# Designing an antibody Fv against a Pseudomonas helix-turn-helix domain-containing protein

Target sequence: MSKIGNRLREERTRLGMTQGSFAIAGGVQANAQGKYERGERSPNALYLVQLLTLGVDTFYVVTGSRTTPRLSDNQISEQNFLQRLSILSEREKKAVLNLMKCVTKER

Starting heavy (HC) and light (LC) chains, each numbered sequentially: VH: QVQLQESGAELVRPGASVKLSCKASGYTSTSAVFNWVKQRPGQGLEWIGNIVPLIDHANYNQKFKDKATLTVDKSSNTAYIQLSSPTSEDSAVYYCTRIHFDDQYWGQGTTLTVSA VL: DIQLTQSPALMSASPGEKVTMTCSASSSIYDIYWYQQKPRSSPKPWIYLTSNLASGVPARFSGSGSGTSYSLTISSMEAEDAATYYCQQRDSSPFTFGGGTKLELK

The predicted pose of the binder on its target:
């Protein structure tokens, strides 16, 4: 099973960022970023929301499934989202729904 | 279309500070990082550092911390690298790079020549 | 600093040959990034996160590895594959590159 910490590190390195810069952008201290990536601590929803502004694929971080790249903002159907959601475990579904709840309240 | 437009080739005398630019266009967000890479003629690639516009935060390869200063102008989405006290060792192509969605983009490079 | 050593520095291959080049890290890392560079051109992203092909990269390319040992493989050499290939790590600053492997068409 892929860990959230591993996928977080993948996104950071893909974006060409240091752990320090990632921590600043996510509103956490530098040592917390390392703990998230090693799986010693789980990031919370507020942290993940702030990473969206950096271009982090937070859906991938939480679920292991990539958002479809290069589709226009409005081309991804809600039905495709539901199909992707259906392949997740119950625990993974809960994590995604908690993220969505947090994102929609803060926007 | 995402594009990185780097400033044109430079010929400078030793000691004369120089500032190179990299303008990003075609982005819908200014959150992505600018990375800078050096390549001397016939040689490999060296990471100089990066700057995160969202938080105005630069990180440097220690080798370059006394040589390079990275800045960004968020309103024009332009990154700059300033090289202090250039010597012949600084003659190289300087690339900027940035990531948009899944794709990494490279500028065409700016050739800096420091005269003898 | 994490040093990356690419081997071989120079190699050649005939069309249709399988090509494998390596990138060795001085300490364990999680992923490697590969670039292709042709003369007078900027480097092109080729493989990201060890094994994922960048957009437009032919399926004959693959990447693998873990820990301190990583490789790029071309299943069947084509003329346009002649280039210099660089690896890069981004686990820790500074984000170092390997010295490159120059691949020539035989």
């Amino acid at each position: 099973m892929s860990k959230i910490g591993n996928r977080l590190r993948e996104e950071r390195t893909r974006l060409g960022m240091t752990q320090g810069s990632f921590a600043i952008a996510g509103g956490v201290q530098a040592n917390a970023q390392g703990k998230y990536e090693r799986g010693e601590r789980s990031p919370n929803a507020l942290y993940l929301v702030q990473l969206l502004t950096l271009g982090v694929d937070t859906f991938y971080v939480v679920t292991g499934s990539r958002t479809t790249p290069r589709l226009s903002d409005n081309q991804i159907s809600e039905q495709n989202f539901l199909q992707r959601l259906s392949i997740l475990s119950e625990r993974e579904k809960k994590a995604v729904l908690n993220l969505m709840k947090c994102v929609t309240k803060e926007r | 279309q995402v594009q990185l437009q780097e400033s044109g080739a430079e010929l400078v005398r030793p000691g004369a500070s120089v500032k190179l630019s990299c303008k990003a266009s075609g982005y819908t967000s200014t959150s992505a990082v600018f990375n800078w890479v050096k390549q001397r003629p016939g040689q490999g690639l060296e990471w100089i550092g990066n700057i995160v516009p969202l938080i105005d935060h630069a990180n440097y390869n220690q080798k370059f911390k006394d040589k390079a200063t990275l800045t960004v102008d968020k309103s024009s989405n332009t990154a700059y690298i300033q090289l202090s006290s250039p010597t012949s060792e600084d003659s190289a192509v300087y690339y900027c790079t940035r990531i948009h969605f899944d794709d990494q983009y490279w500028g065409q490079g700016t050739t800096l020549t420091v005269s003898a | 600093d994490i040093q990356l050593t690419q081997s071989p520095a120079l190699m050649s291959a005939s069309p249709g040959e399988k090509v494998t080049m390596t990138c060795s890290a001085s300490s364990s890392i999680y992923d490697i990034y590969w670039y292709q560079q042709k003369p007078r051109s900027s480097p092109k992203p080729w493989i990201y996160l060890t094994s994922n092909l960048a957009s437009g990269v032919p399926a004959r390319f693959s990447g693998s590895g873990s820990g301190t040992s990583y490789s790029l493989t071309i299943s069947s050499m084509e003329a346009e594959d002649a280039a210099t290939y660089y690896c890069q790590q981004r686990d820790s600053s500074p984000f170092t590159f390997g010295g490159g492997t120059k691949l020539e068409l035989k």

None of these binders has been made or tested, and all structures and binding effects are predictions.

## Phenylalanine in place of HC Leu54; arginine in place of LC Asp31, glutamine in place of LC Asp91, tyrosine in place of LC Phe95

How do four larger side chains fare?

Result: This variant is a far poorer predicted binder and is dropped. Originally, LC Phe95 rests on target Gly16, Met17 and Thr18, and the LC Asp91 backbone hydrogen-bonds to target Arg12; the other two residues only graze the target. The variant cannot be placed reliably, so the cause stays open.

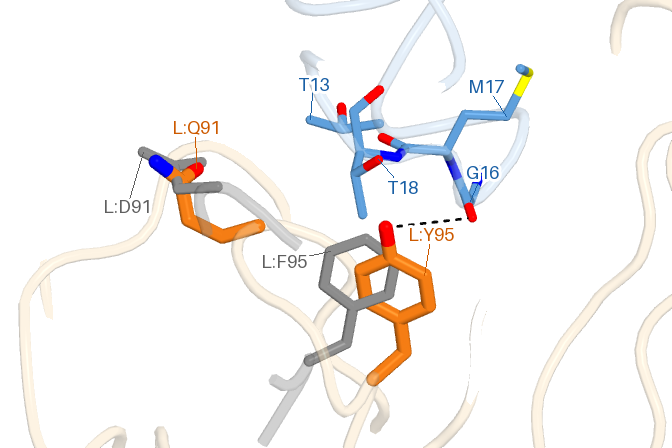
Tyrosine in place of LC Phe95 and glutamine in place of LC Asp91 near target Gly16–Thr18, with old side chains gray, new ones orange and target residues blue. Each close-up shows one of several predicted models, with close polar atoms joined by dashes; the text counts only contacts that most of the models share.

## Alanine in place of HC Ser31; asparagine in place of LC Tyr30, aspartate in place of LC Ser92

What comes of two smaller residues and an added acid?

Result: The swaps are expected to enhance affinity, and this becomes the parent sequence. HC Ala31 gives up serine's hydrogen bond to the target Thr53 backbone but still touches target Leu54. LC Asn30 lies against target Arg9, as tyrosine did. LC Asp92 makes no lasting contact, but neighboring LC Asp91 gains a salt bridge to target Arg9, which may contribute.

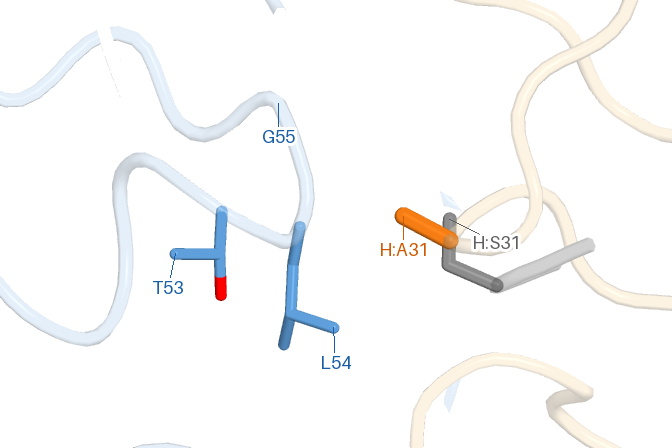
Alanine in place of HC Ser31, beside target Thr53, Leu54 and Gly55.

## Alanine in place of HC Thr30; leucine in place of LC Tyr33, proline in place of LC Leu49, arginine in place of LC Ser93

What happens when all three LC loops change?

Result: A large drop in affinity is expected, so the parent sequence stays. There, LC Tyr33 packs against and hydrogen-bonds to target Thr13 and Arg14, while LC Leu49 covers target Glu10 and Arg14. The other two positions contribute little contact. Disturbing this helix patch may be the problem, but no dependable binding geometry emerges.

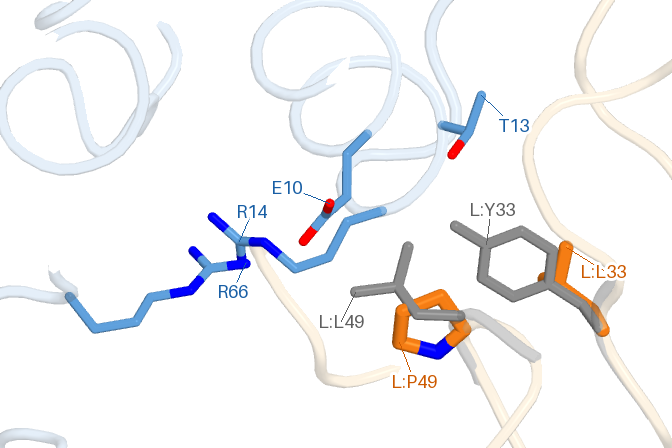
Leucine in place of LC Tyr33 and proline in place of LC Leu49, overlaid on the earlier pose near target Glu10, Thr13 and Arg14.

## Glutamine in place of HC Val33; isoleucine in place of LC Asn30, asparagine in place of LC Asp91

Does reshuffling polarity among contact residues matter?

Result: The set is predicted to be neutral and is not kept. HC Gln33 trades valine's contact with target Met17 for hydrogen bonds to the target Leu15 and Gly16 backbone. LC Ile30 extends its contacts to target Asn6 and Thr13, but uncharged LC Asn91 loses the salt bridge to target Arg9. Gains and losses may cancel.

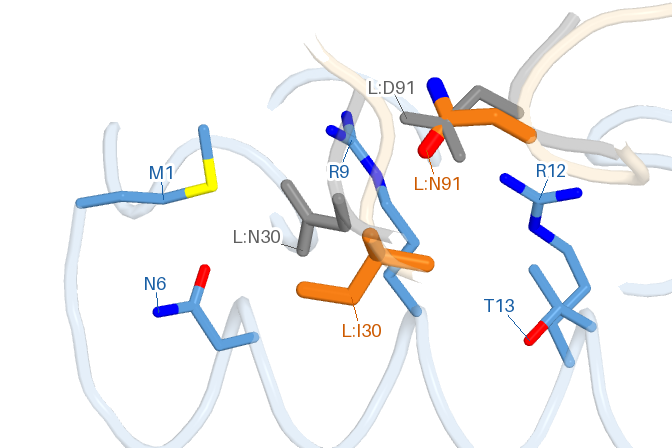
Isoleucine in place of LC Asn30 and asparagine in place of LC Asp91, near target Asn6, Arg9, Arg12 and Thr13.

## Tryptophan in place of HC Phe101

Does a larger ring suit CDR-H3?

Result: Tryptophan is expected to hurt, and phenylalanine stays. The backbone hydrogen bond to target Arg14 survives, but the ring moves from target Ile76 to Glu78, plausibly a less suitable partner for a hydrophobic group.

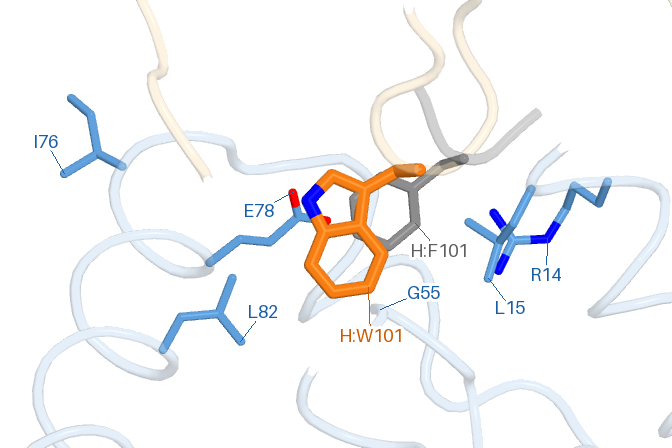
Tryptophan in place of HC Phe101, near target Arg14, Ile76 and Glu78.

## Serine in place of LC Arg90

What does a short polar residue do here in CDR-L3?

Result: Serine is predicted to be strongly deleterious and is discarded. Arginine packs against target Thr13 and hydrogen-bonds to its backbone, while its own backbone bonds to target Arg12. With serine, the complex cannot be modelled confidently, suggesting that arginine's reach and hydrogen-bond donors anchor this helix end.

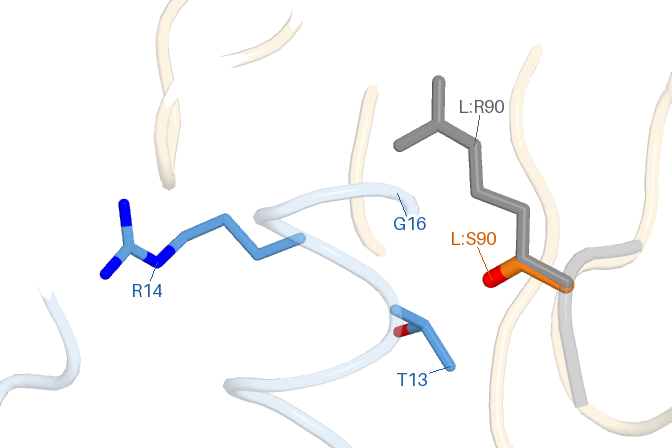
Serine in place of LC Arg90, overlaid on the earlier pose near target Thr13, Arg14 and Gly16.

## Serine in place of HC Leu54 and HC Asn59, arginine in place of HC Asp103; arginine in place of LC Ser93

How do two serines and two arginines add up?

Result: Predicted affinity is about unchanged, and the parent sequence stands. HC Ser59 preserves asparagine's hydrogen bonds to target Thr18 and Ser21, LC Arg93 settles against target Thr18, and HC Arg103 gains a salt bridge to target Asp73. Perhaps offsetting this, HC Ser54 loses leucine's contact with target Thr53, and HC Asp102 loses its salt bridge to target Arg14.

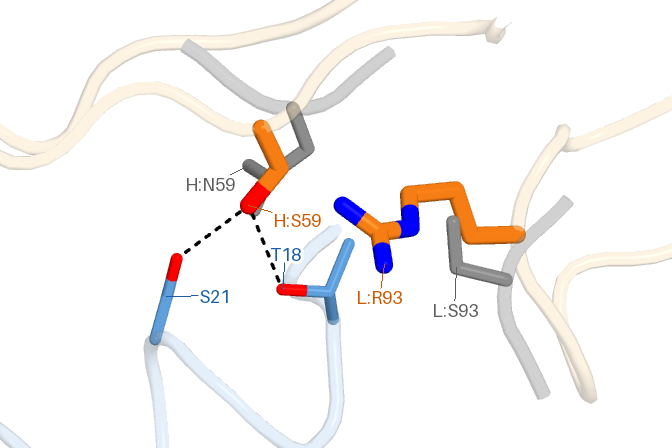
Serine in place of HC Asn59 and arginine in place of LC Ser93, near target Thr18 and Ser21.

## Asparagine in place of HC Ser29, tyrosine in place of HC Ile99, leucine in place of HC Phe101

What if CDR-H3 carries its ring two positions earlier?

Result: This is a poorer predicted binder and is set aside. HC Tyr99 touches target Arg14 and Gly16 besides isoleucine's partner, target Leu15, while HC Leu101 loses target Ile76. HC position 29 stays out of contact. LC Leu49 also leaves target Arg14, so tyrosine's wider reach may come at a cost.

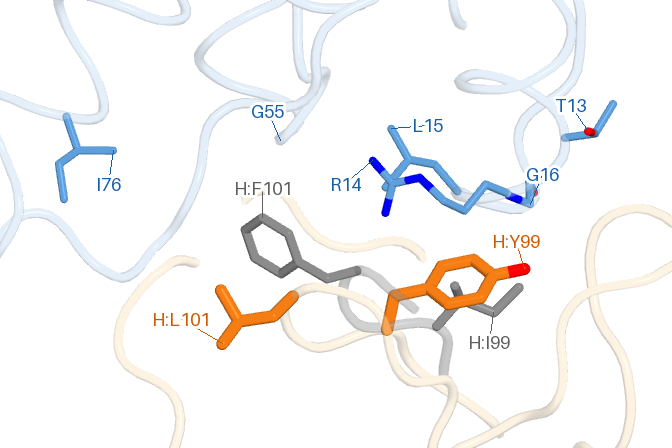
Tyrosine in place of HC Ile99 and leucine in place of HC Phe101, near target Arg14–Gly16 and Ile76.

## Arginine in place of HC Asn35

How does a long cation fare at the end of CDR-H1?

Result: The swap is expected to reduce affinity and is not adopted. Asparagine brushes target Gly16, whereas arginine finds no stable partner. LC Asp31 gains a salt bridge, but LC Tyr33, Leu49 and Arg90 each lose a contact along target Arg12–Arg14, suggesting that the added bulk shifts the interface.

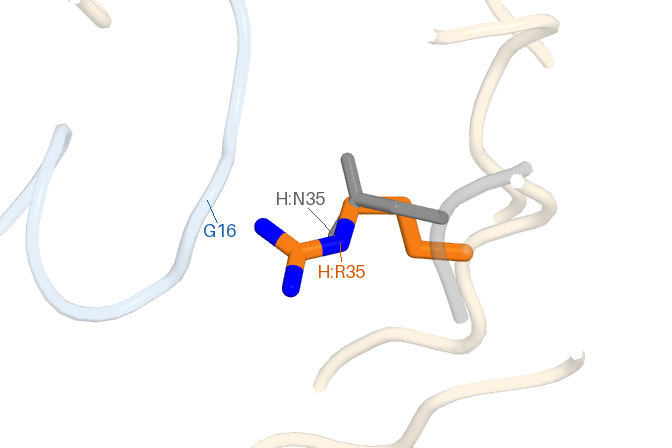
Arginine in place of HC Asn35, near target Gly16.

## Arginine in place of HC Tyr27, isoleucine in place of HC Phe101; serine in place of LC Leu49, tyrosine in place of LC Phe95

What follows from changing four loops at once?

Result: The combination is expected to hurt greatly, leaving the parent sequence unchanged. LC Tyr95 adds hydrogen bonds to target Arg12, Met17 and Thr18. However, HC Arg27 and LC Ser49 lose their predecessors' packing, and HC Ile101 lacks the backbone bond to target Arg14. These losses probably outweigh the new bonds.

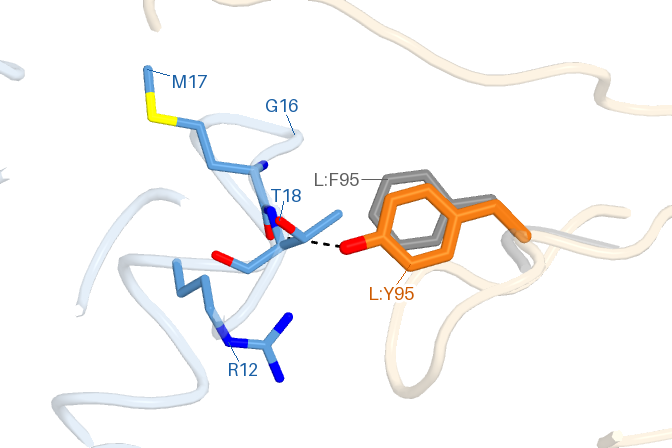
Tyrosine in place of LC Phe95 near target Arg12 and Gly16–Thr18, with the old binder overlaid on the new pose.

## Leucine in place of HC Ile55

Does moving a methyl branch in CDR-H2 matter?

Result: Leucine is predicted to be beneficial and joins the parent sequence. It keeps target Ser21 and Ala25 and exchanges target Ile24 for target Leu54. Its shape may fit this largely nonpolar patch better, even though HC His57 loses its hydrogen bond to target Ser21.

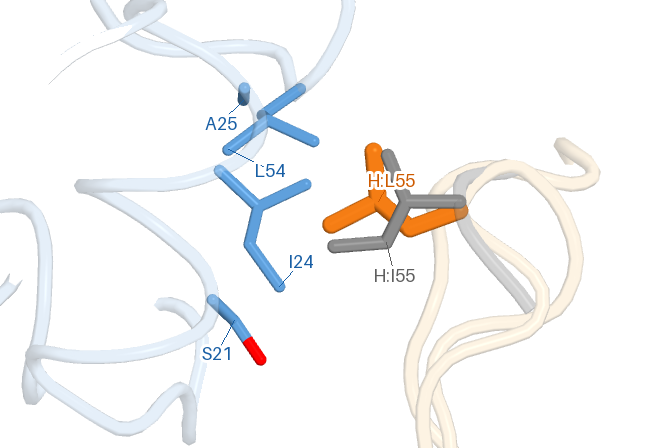
Leucine in place of HC Ile55, among target Ser21, Ile24, Ala25 and Leu54.

## Aspartate in place of HC His57, glycine in place of HC Phe101; phenylalanine in place of LC Tyr33, aspartate in place of LC Ser93

What comes of adding two acids while removing a side chain and a hydroxyl?

Result: This variant is a better predicted binder and becomes the parent sequence. HC Asp57 restores the hydrogen bond to target Ser21. HC Gly101 bonds through its backbone to target Arg14, which phenylalanine by now only skims. LC Phe33 gives up tyrosine's hydrogen bonds but packs against target Thr13 and Arg14, and LC Asp93 rests on target Thr18. No swap can be credited alone.

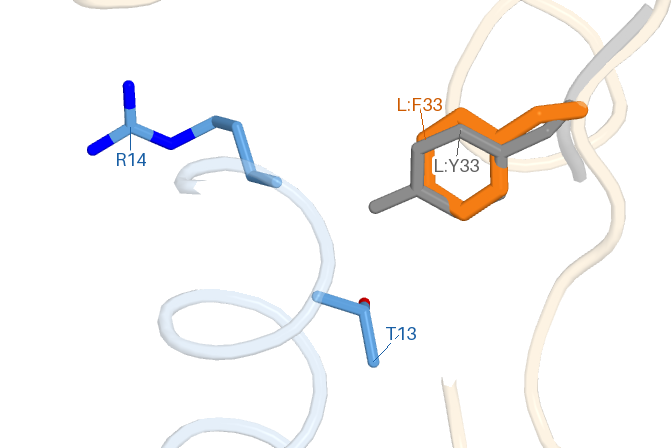
Phenylalanine in place of LC Tyr33, beside target Thr13 and Arg14.

## Aspartate in place of HC Gly101; phenylalanine in place of LC Asn30, leucine in place of LC Arg90

How do an acid and two hydrophobic residues suit this arginine-rich helix?

Result: Affinity is expected to fall sharply, and the swaps are dropped. HC Asp101 keeps the backbone bond to target Arg14, and LC Phe30 touches target Asn6 as well as Arg9. LC Leu90 still contacts target Thr13 but loses arginine's hydrogen bond to its backbone, a plausible cause given the serine variant.

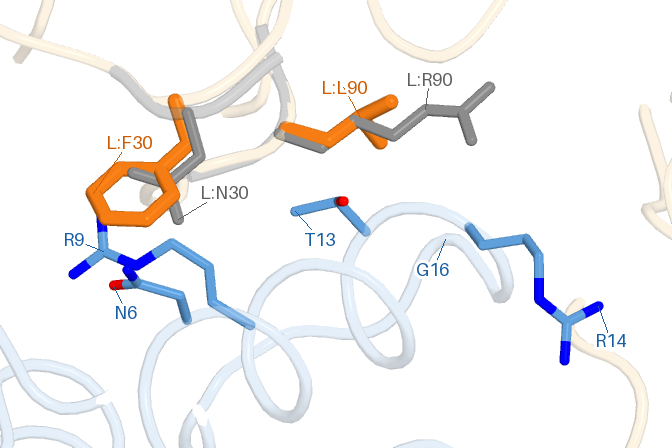
Leucine in place of LC Arg90 and phenylalanine in place of LC Asn30, near target Asn6, Arg9 and Thr13.

## Glutamate in place of HC Leu55

What does a charge do at this CDR-H2 contact?

Result: Glutamate makes a much poorer predicted binder, so leucine remains. It hydrogen-bonds to the target Ala25 backbone but loses target Ser21 and Leu54, and neighboring HC residues shed contacts too. One new bond probably cannot pay for putting a charge against a nonpolar surface.

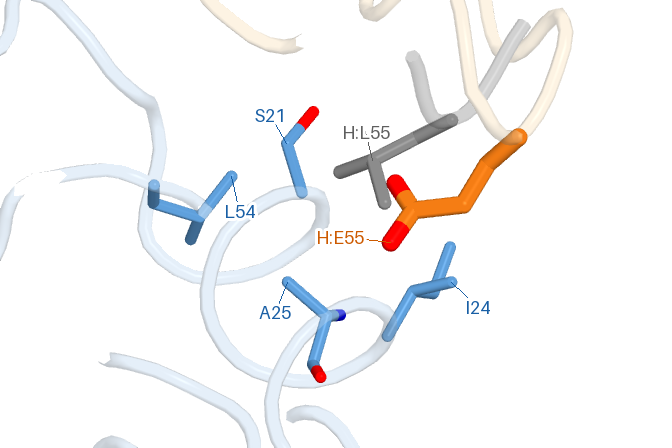
Glutamate in place of HC Leu55, among target Ser21, Ile24, Ala25 and Leu54.

## Glutamine in place of HC Asn50, threonine in place of HC Asp57; glutamine in place of LC Arg90 and LC Asp93

How do uncharged polar substitutes perform?

Result: The set is predicted to be highly deleterious and is not kept. The replaced residues contact target Gly16, Ser21, Thr13 and Thr18, respectively. No trustworthy model of the new complex emerges; losing LC Arg90 may suffice, but the other swaps could contribute.

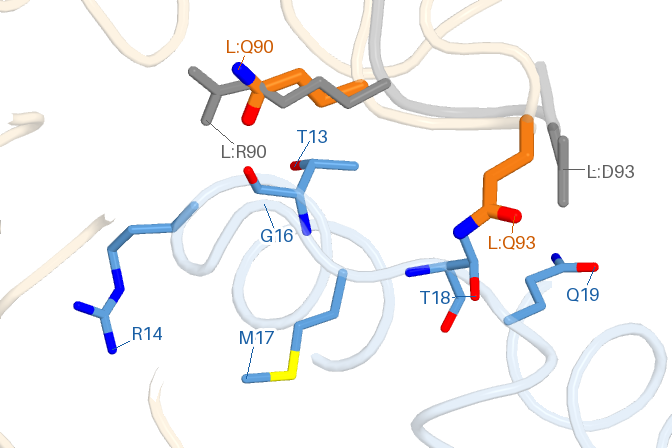
Glutamine in place of LC Arg90 and LC Asp93, overlaid on the earlier pose near target Thr13, Arg14 and Thr18.

## What the predictions favor

The best design is a far better predicted binder than the start, with a confidently modelled interface. It carries HC Ala31, Leu55, Asp57 and Gly101, and LC Asn30, Phe33, Asp92 and Asp93.

Final sequence: VH: QVQLQESGAELVRPGASVKLSCKASGYTSTAAVFNWVKQRPGQGLEWIGNIVPLLDDANYNQKFKDKATLTVDKSSNTAYIQLSSPTSEDSAVYYCTRIHGDDQYWGQGTTLTVSA VL: DIQLTQSPALMSASPGEKVTMTCSASSSINDIFWYQQKPRSSPKPWIYLTSNLASGVPARFSGSGSGTSYSLTISSMEAEDAATYYCQQRDDDPFTFGGGTKLELK

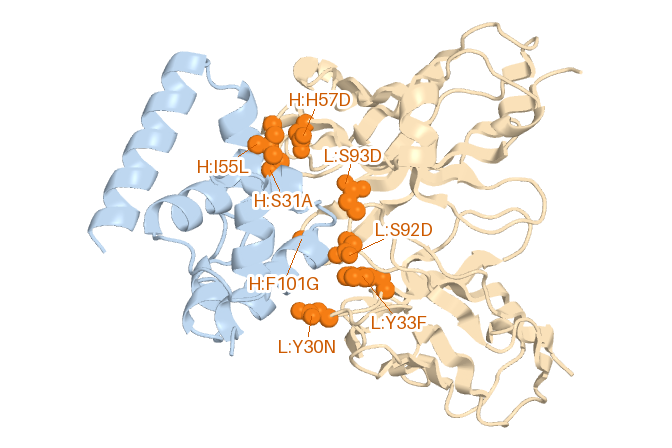
The final complex, with the target pale blue, the binder pale orange and side chains that differ from the start as orange spheres.

Single swaps give the clearest guidance. The predictions favor a long hydrogen-bond donor, arginine, at LC 90 against target Thr13, and a hydrophobic leucine at HC 55 against target Ser21, Ile24, Ala25 and Leu54.

The remaining preferences are less certain. Along the target's Arg9–Arg14 helix, the best design uses LC Asp91 and HC Asp102 for salt bridges, LC Phe33 and Leu49 for packing, and just the backbone of HC Gly101. Hydrophobic HC Val33, Val52 and Ile99 and LC Phe95 cover target Leu15–Thr18, while polar HC Asn50, Asp57 and Asn59 hydrogen-bond to target Gly16, Thr18 and Ser21.

The predictions argue against replacing LC Arg90, and against glutamate at HC 55, arginine at HC 35 or tryptophan at HC 101. Tyrosine at LC 95 and replacements for LC Leu49 also warrant caution, though they appear only alongside other swaps.